Target, a GSKIP domain-containing protein from Auriculariales sp. MPI-PUGE-AT-0066: MSNPTFYRDELNRSLDEQASRVQSFVLTTSGISHAEARITTLEAYQLHVRVTVGGYEVLEINPPKDTDHFETLDDLLTARSPAYVEAGMSLLFAKLEQLRAEQKVSDEMHKDGAP

Starting antibody Fv: VH: EVQLVESGGVLVKPGGSLKLSCAASGFIFSLYAMSWVRQTPEKRLEWVATINKLGTTTYYTDDVKGRFTVSRDNARNNLFLQMSHLRSEDTGIYYCSRLQGNRGYAFWGRGTTLTVSS VL: DIQMTQSPTSLSVSVGETVTITCRISENFYEAVAWYQQKEGKSPQLLVYAADYLADGVPSRFSGSGSGTQYSLKINSLQSEDFGNYYCQHSDDLLSTFGGGTKVEIK

Backbone model:
Amino acid sequence: MSNPTFYRDELNRSLDEQASRVQSFVLTTSGISHAEARITTLEAYQLHVRVTVGGYEVLEINPPKDTDHFETLDDLLTARSPAYVEAGMSLLFAKLEQLRAEQKVSDEMHKDGAP
Amino acid sequence: EVQLVESGGVLVKPGGSLKLSCAASGFIFSLYAMSWVRQTPEKRLEWVATINKLGTTTYYTDDVKGRFTVSRDNARNNLFLQMSHLRSEDTGIYYCSRLQGNRGYAFWGRGTTLTVSS
Amino acid sequence: DIQMTQSPTSLSVSVGETVTITCRISENFYEAVAWYQQKEGKSPQLLVYAADYLADGVPSRFSGSGSGTQYSLKINSLQSEDFGNYYCQHSDDLLSTFGGGTKVEIK
């Protein structure tokens, strides 16, 4: 049947995926048709967000005055936190460096007849 | 694999100073806030200090403000706790931990033991 | 500041029993409560976060609940590997507070 915590679980999953690109977050309130969280950005200010069937929105407190709905949490944070974007680029570069290092280890093992 | 290894804990006399270190590996250190948590001989856990990913903002429990300084070297994946004016109540096992989202302390080091005694 | 009162301080129980540990927080914090297990000689390990989410690899006999100022950790059908110390913790915006701990021991 319907999942009474669907929006809470979806919001938590989405925030957890981006946990390294924000300072912190806490789930605040939720219901059958919505969930809300407080996000502290890497700039150290807070966004209060809500997810519904209509998407993601910032609950206006101050100072960002963006009442538009966003399709994804990534779009919302991209629009509201430049440091979120920069963290994404750093994560991407670090991941590429990790893969390059892993490939180098694999190549060296092949030279020695490693499996 | 996230690994956190604390070091530097020793016996120190009251009033002394000491710097603890935590070496991090297996993750991109500069993307995470880090904390120091200590465990007293009575087995109580006490949060000590937190530093944000950039090292620009620090937070301390009241008992250590003015005496302890948390810092980090993102280039070398190290977290530090500089302690001064040590007291017997600072005795304990000091852990470093990585903060992750709303999960609190999902990753802990093995701890390093500080004893403050005359 | 935030005060966390954890009870009981200790429990003496048998394998197979159900255990409930409670934690009261001096202020109403949403779902920013976690629970940790510490076995003798080991570092603490996360069991529950955000009041009721199980951490990866934690057996389903553990569950968290609560809201507002009162939270609980429940261990259904306690196993021999579950003896140890348990701690609640609140964190918000990089600040953190722990409860006083609960020792769960055999007998």

The site centres on the target strand from Gln23 to Ser30, with further strand residues Arg38, Thr40 and Gln46. Around it lie a helix bearing Arg8, Asp9, Asn12 and Asp16, a helical stretch from Ala87 to Ala94, and loop residues Ala19 to Val22 and Leu42. Antibody residues are marked VH or VL and numbered sequentially along each chain; unmarked residues are the target's. All structures and binding outcomes here are predictions, not experimental measurements. Each variant is built on, and compared with, the parent, the best design up to that point.

The first variant is VH Tyr32Gln/Gly101Ile/Asn102Trp. VH Tyr32 rests on Ser20, VH Gly101 grazes Ala19, Ser24 and Phe25, and VH Asn102 hydrogen-bonds to Asn12 while lying against Phe25. The variant is predicted to engage the target far less tightly than the parent. No reliable binding mode emerges; two bulky side chains may crowd CDR-H3 against the strand.

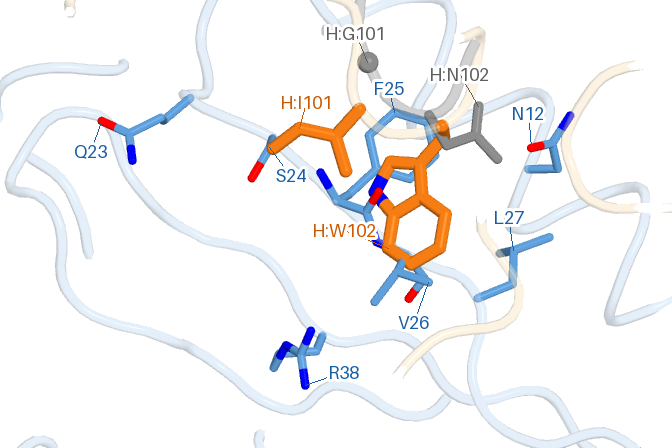
VH Asn102Trp and Gly101Ile overlaid on the parent's pose near Asn12 and Phe25, with old side chains gray, new ones orange and target residues blue. Here and below, any dashes link polar atoms that lie close in one sampled model; some don't hold up in repeat predictions, and the text doesn't count them.

VH Leu31Asp/Asn52Asp with VL Glu31Leu alters a hydrophobic contact with Leu91, a glancing contact with Gln23 and a salt bridge to Arg8, respectively. Computationally, it binds very unfavorably compared with the parent. Its placement is uncertain, but a carboxylate is plausibly a poor partner for Leu91, and leucine cannot pair with the charge of Arg8.

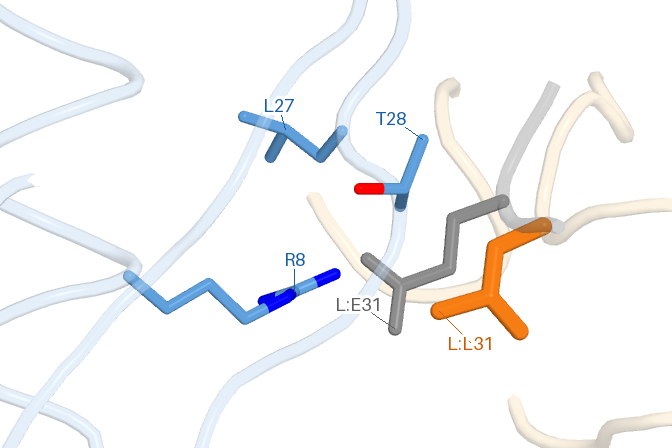
VL Glu31Leu overlaid on the parent's pose near Arg8, Leu27 and Thr28.

In VH Arg103Thr with VL Tyr30Arg/Leu94Val, the original residues form a salt bridge with Asp16, lie on Thr28 and touch Gln23, respectively. Modelling suggests much poorer binding. The complex is not dependably resolved, though threonine has neither the reach nor the charge to pair with Asp16.

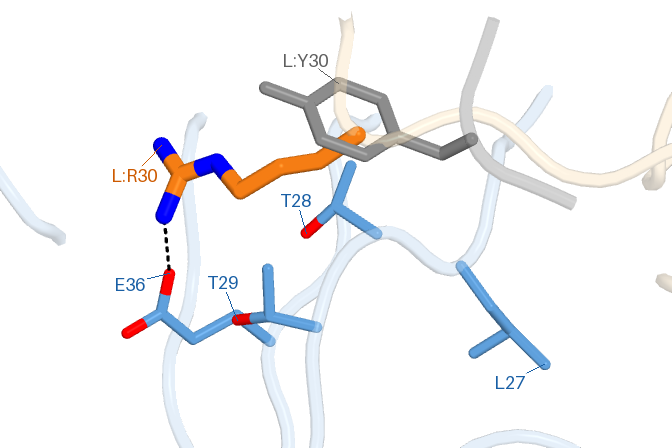
VL Tyr30Arg beside Leu27, Thr28 and Thr29.

VL Tyr49Lys/Asp52Glu/Asp93Asn changes a framework residue that brushes Asn12, an aspartate paired with Arg8, and another that hydrogen-bonds to Gln23 and Thr40. The combination appears to impair predicted binding severely. Although both aspartate mutations are conservative, no credible pose remains to show which change is responsible.

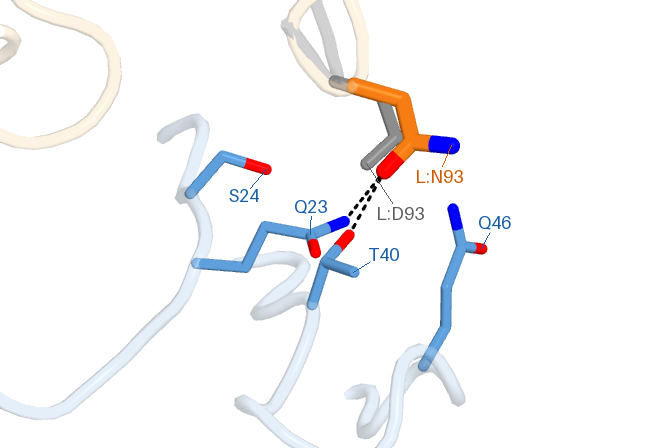
VL Asp93Asn near Gln23, Ser24 and Thr40.

VH Lys53Pro with VL Ala32Asn replaces residues that sit against Leu42 and Val26, respectively. This variant is expected to engage the target far more tightly and becomes the parent. VH Pro53 contacts Gln23 as well as Leu42, while VL Asn32 stays on Val26. Elsewhere, VH Ile28 gains contact with Ser90 and VH Tyr32 hydrogen-bonds to Ser20. A compact, uncharged ring may suit Leu42 better than a flexible lysine and steady CDR-H2, but the two mutations' contributions cannot be separated.

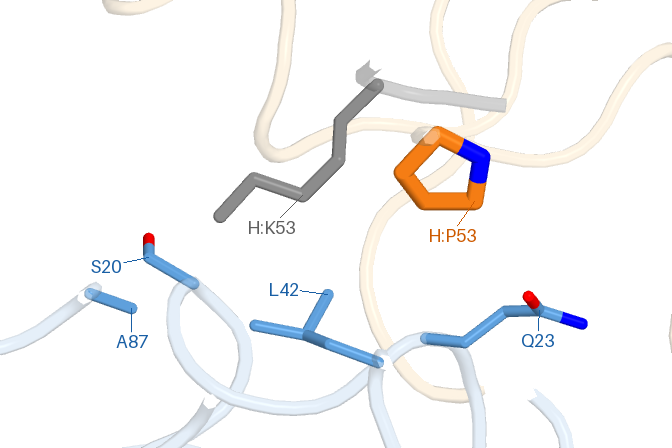
VH Lys53Pro beside Gln23 and Leu42.

The next variant is VL Tyr30Trp/Asp52Pro/Tyr53Leu. VL Tyr30 covers Val26 and Thr28, VL Asp52 pairs with Arg8, and VL Tyr53 hydrogen-bonds to Arg8 and Asp9 while leaning on Arg8 and Asn12. In the calculations, it compares very unfavorably with the parent. VL Trp30 keeps the strand contacts and reaches Arg38, but VL Pro52 and VL Leu53 only skim the helix, and the backbone hydrogen bond from VL Ala50 to Arg8 disappears. Loss of this polar network is the likely cost.

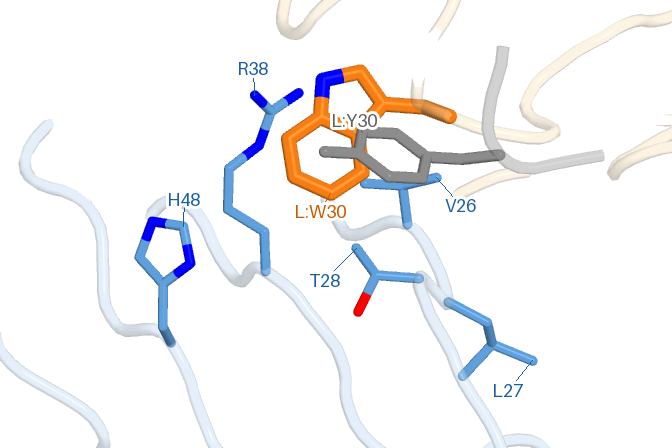
VL Tyr30Trp beside Val26, Thr28 and Arg38.

VH Asn102Arg with VL Tyr30Phe/Tyr49Trp revisits the residues at Asn12 and Phe25, on Val26 and Thr28, and loosely beside Asn12, respectively. The prediction suggests much poorer binding. No trustworthy pose results. Enlarging two residues near Asn12 may crowd the helix, so the missing hydroxyl of VL Tyr30 cannot be singled out.

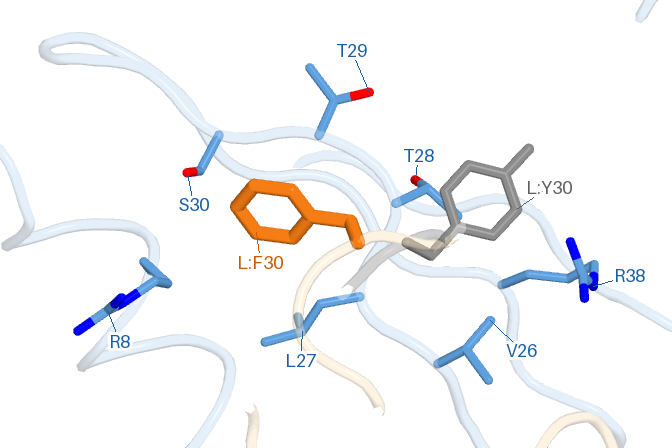
VL Tyr30Phe near Val26, Thr28 and Arg38.

VH Asn102Leu/Arg103Ser with VL Tyr30Arg changes the CDR-H3 partners of Asn12 and Asp16, along with the ring over Val26 and Thr28. These mutations appear to impair modelled binding greatly. The Fv finds no convincing position. Leucine is close to asparagine in size but its side chain cannot hydrogen-bond, and serine is uncharged, so both CDR-H3 links to the helix are probably lost.

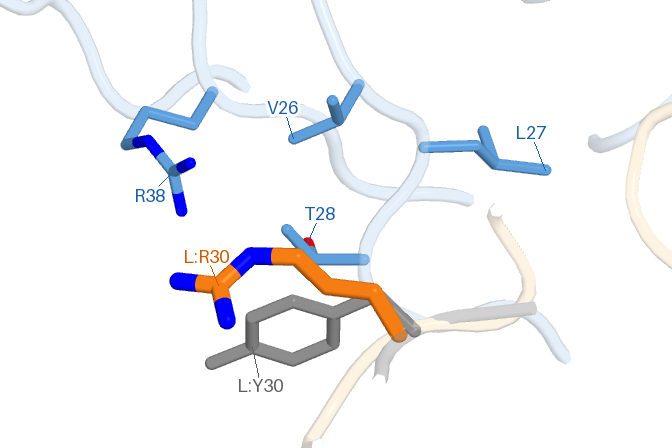
VL Tyr30Arg near Val26, Thr28 and Arg38.

In VH Gln100Leu with VL Tyr53Arg/Asp92Glu, the original residues touch Ala19, hold Arg8, Asp9 and Asn12, and pair with Arg38, respectively. The variant is predicted to engage the target less tightly. VH Leu100 extends to Ser20, VL Glu92 keeps its salt bridge, and VL Asp93 also pairs with Arg38. However, VL Arg53 merely grazes Asn12, VL Asn32 leaves Val26, and the hydrogen bonds from VH Tyr32 to Ser20 and VH Asn102 to Asn12 break. The weaker hold on the helix probably outweighs the gains.

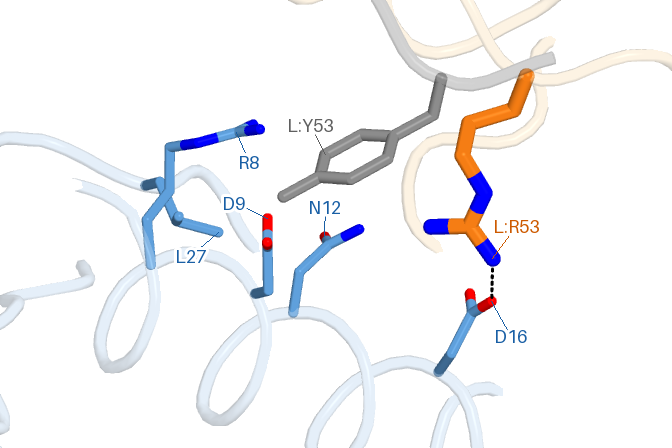
VL Tyr53Arg near Arg8, Asp9 and Asn12.

VH Gly101Leu with VL Tyr49Ala/Asp52Thr alters the glycine close to Ala19 and Gln23 to Phe25, the tyrosine brushing Asn12, and the aspartate paired with Arg8. Computationally, it binds very unfavorably relative to the parent. Its orientation is unresolved; there may be little room for a side chain at VH 101, and threonine cannot maintain the salt bridge.

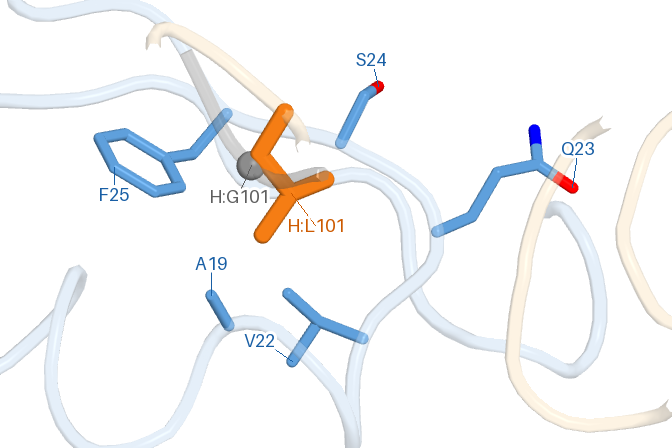
VH Gly101Leu near Ala19, Gln23, Ser24 and Phe25.

VH Arg103Ser with VL Leu94Phe replaces the partners of Asp16 and Gln23. Modelling suggests much poorer binding. VL Phe94 still lies on Gln23, whereas VH Ser103 makes no lasting contact. The hydrogen bonds from VH Tyr32 to Ser20 and VH Asn102 to Asn12 also go, as does the contact of VH Ile28 with Ser90. The Asp16 salt bridge may therefore help seat the whole VH domain.

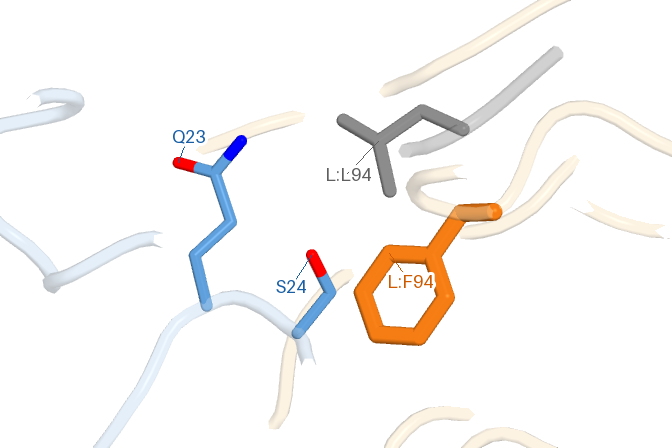
VL Leu94Phe beside Gln23 and Ser24.

VH Asn102Tyr with VL Ala50Asp changes the asparagine at Asn12 and Phe25 and the alanine whose backbone hydrogen-bonds to Arg8. The pair appears to impair predicted binding severely. No reliable complex forms. Tyrosine may not fit where asparagine does, and the new carboxylate may be repelled by nearby Asp16.

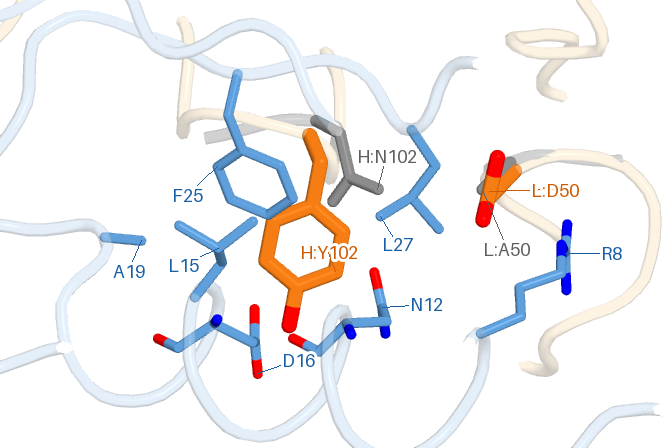
VH Asn102Tyr and VL Ala50Asp overlaid on the parent's pose near Arg8, Asn12, Asp16 and Phe25.

In VH Ile28Asn/Asn102Ile with VL Tyr30Gln, the original residues contact Ser90, Leu91 and Ala94; Asn12 and Phe25; and Val26 and Thr28, respectively. The variant is expected to engage the target far less tightly. Its pose is uncertain, but the chemistry looks mismatched, with amides facing largely nonpolar surfaces and a hydrocarbon replacing the hydrogen-bond partner of Asn12.

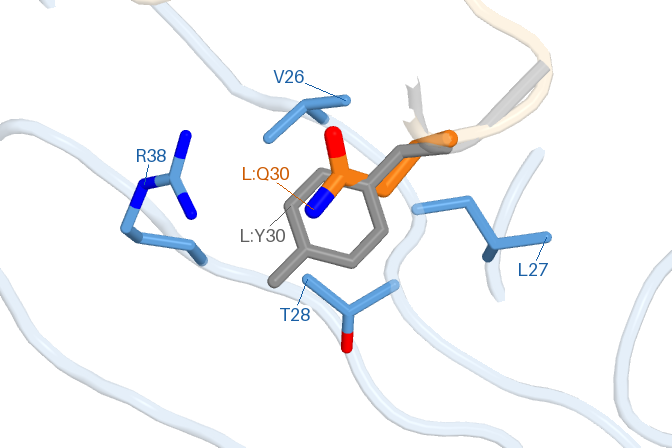
VL Tyr30Gln near Val26, Thr28 and Arg38.

VL Ala50Lys/Tyr53Ser replaces two residues that hydrogen-bond to Arg8, with VL Tyr53 also contacting Asp9 and Asn12. In the calculations, it compares very unfavorably with the parent. VL Lys50 bonds to Asn12 and pairs with Asp16, but VL Ser53 has no stable contact. VL Asp52 loses Arg8, VH Asn102 loses its bond to Asn12, and VH Tyr32 no longer rests on Ser20. The lysine may compete with CDR-H3 for the helix while serine leaves Arg8 unsupported.

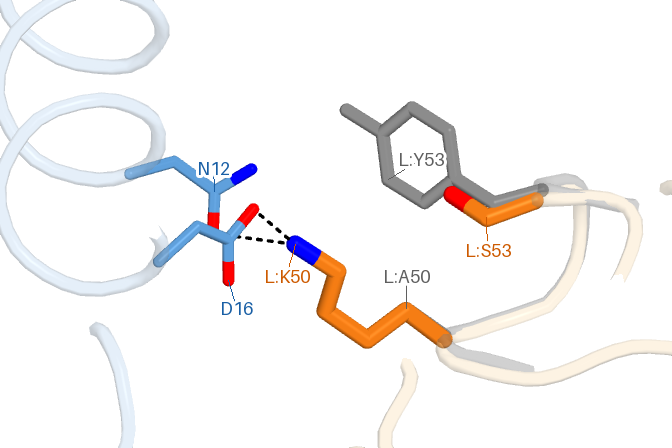
VL Tyr53Ser and Ala50Lys near Asn12 and Asp16, with the parent overlaid on the variant's pose.

The next variant is VH Tyr32Arg/Ala106Glu with VL Glu31Tyr. VH Tyr32 touches and hydrogen-bonds to Ser20, VH Ala106 has no consistent contact, and VL Glu31 pairs with Arg8. The prediction suggests better binding, and this variant becomes the parent. VL Tyr31 lies against Arg8 and Leu27 to Thr29, hydrogen-bonds to Ser30, and forms a backbone-to-backbone hydrogen bond with Leu27. VH Arg32 stays on Ser20 and bonds to its backbone, while VH Glu106 remains off the interface. Arg8 loses its bond to VL Ala50 and its packing with VL Tyr53. Broader coverage of the strand plausibly repays these losses and the forfeited salt bridge, although no variant isolates the tyrosine.

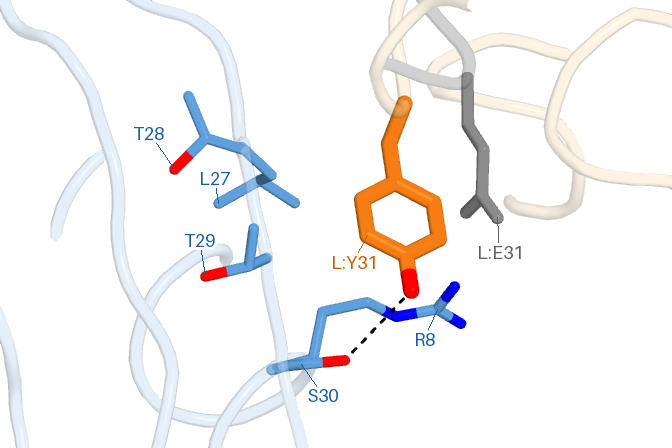
VL Glu31Tyr beside Arg8 and Leu27 to Ser30.

VH Leu31His/Gly101Glu with VL Asp93Phe alters the leucine on Ala87 and Leu91, the glycine near the strand, and the aspartate now hydrogen-bonded to Ser24 and Thr40. The combination appears to impair modelled binding greatly. VH His31 bonds to the Ser20 backbone instead, VH Glu101 reaches Val26 and pairs with Arg38, and VL Phe93 lies on Thr40 and Gln46 without hydrogen bonds. VL Tyr53 regains its packing on Arg8, but VH Ile28, VH Arg32 and VH Gln100 lose packing on Ser90, Ser20 and Ala19, respectively. The new contacts probably come at the price of displacing VH.

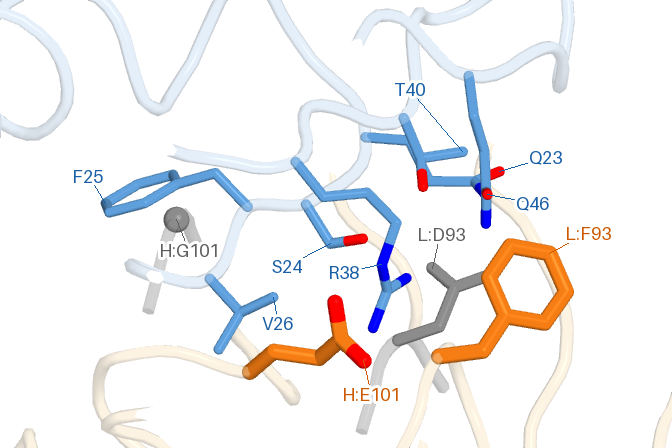
VL Asp93Phe and VH Gly101Glu near Val26, Arg38, Thr40 and Gln46.

VH Gln100Val with VL Tyr53Trp changes the residue on Ala19 and the tyrosine that bonds to Arg8 and Asp9 and rests on Asn12. The variant is predicted to engage the target less tightly. VH Val100 keeps Ala19, while VL Trp53 covers Asp9, Asn12 and Arg13 without those hydrogen bonds, and VL Asp52 comes close to the like-charged Asp9. VL Asn32 gains a bond to the Leu27 backbone, but VL Tyr31 loses Leu27 and VL Tyr30 loses Val26. The larger ring may shift VL along the site.

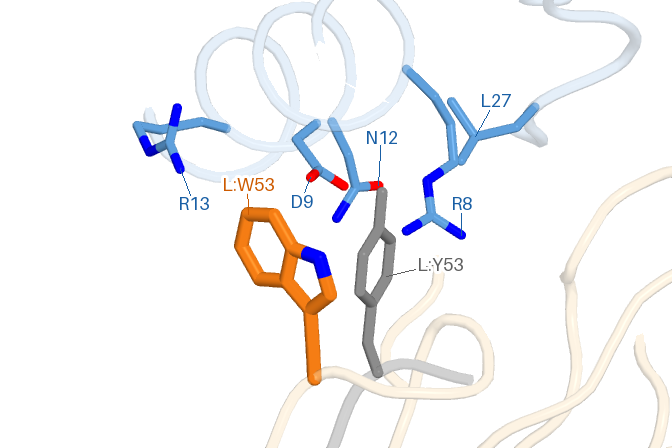
VL Tyr53Trp near Arg8, Asp9, Asn12 and Arg13.

The best design overall carries VH Tyr32Arg/Lys53Pro/Ala106Glu and VL Glu31Tyr/Ala32Asn. It is predicted to bind far better than the starting Fv, with moderate confidence in the modelled interface.

Final sequence: VH: EVQLVESGGVLVKPGGSLKLSCAASGFIFSLRAMSWVRQTPEKRLEWVATINPLGTTTYYTDDVKGRFTVSRDNARNNLFLQMSHLRSEDTGIYYCSRLQGNRGYEFWGRGTTLTVSS VL: DIQMTQSPTSLSVSVGETVTITCRISENFYYNVAWYQQKEGKSPQLLVYAADYLADGVPSRFSGSGSGTQYSLKINSLQSEDFGNYYCQHSDDLLSTFGGGTKVEIK

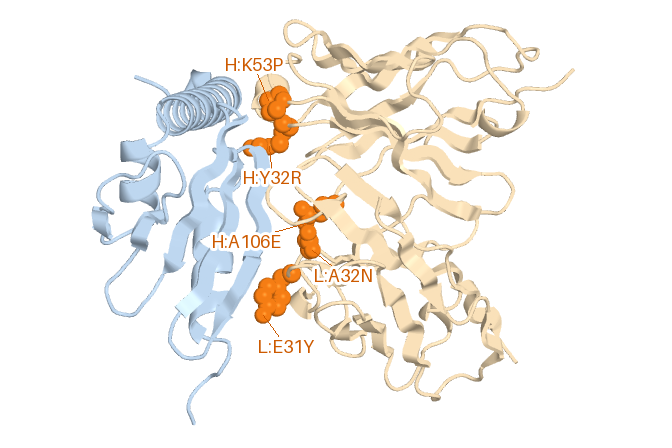
The final complex, with the target pale blue, the Fv pale orange and side chains that differ from the start as orange spheres.

Because mutations always come in groups, preferences at single positions are inferences. The predictions favor a polar hold on the Arg8 to Asp16 helix: aspartate at VL 52 for Arg8, tyrosine at VL 53 for Arg8 and Asp9, asparagine at VH 102 for Asn12, and arginine at VH 103 for Asp16. Along the strands, they favor tyrosines at VL 30 and VL 31, asparagine at VL 32, a carboxylate at VL 92 for Arg38, aspartate at VL 93 for Ser24 and Thr40, and leucine at VL 94 against Gln23. On the VH side, the preferred design places aliphatic residues at VH 28 and VH 31 against Leu91, proline at VH 53 against Leu42, and a long hydrogen-bond donor at VH 32 toward Ser20.

The predictions disfavor adding a side chain at VH Gly101, enlarging VH Asn102 or making it nonpolar, shortening VH Arg103, replacing VL Tyr53, and placing polar groups against Leu91. Even a new salt bridge accompanies poorer computed binding when established contacts are displaced.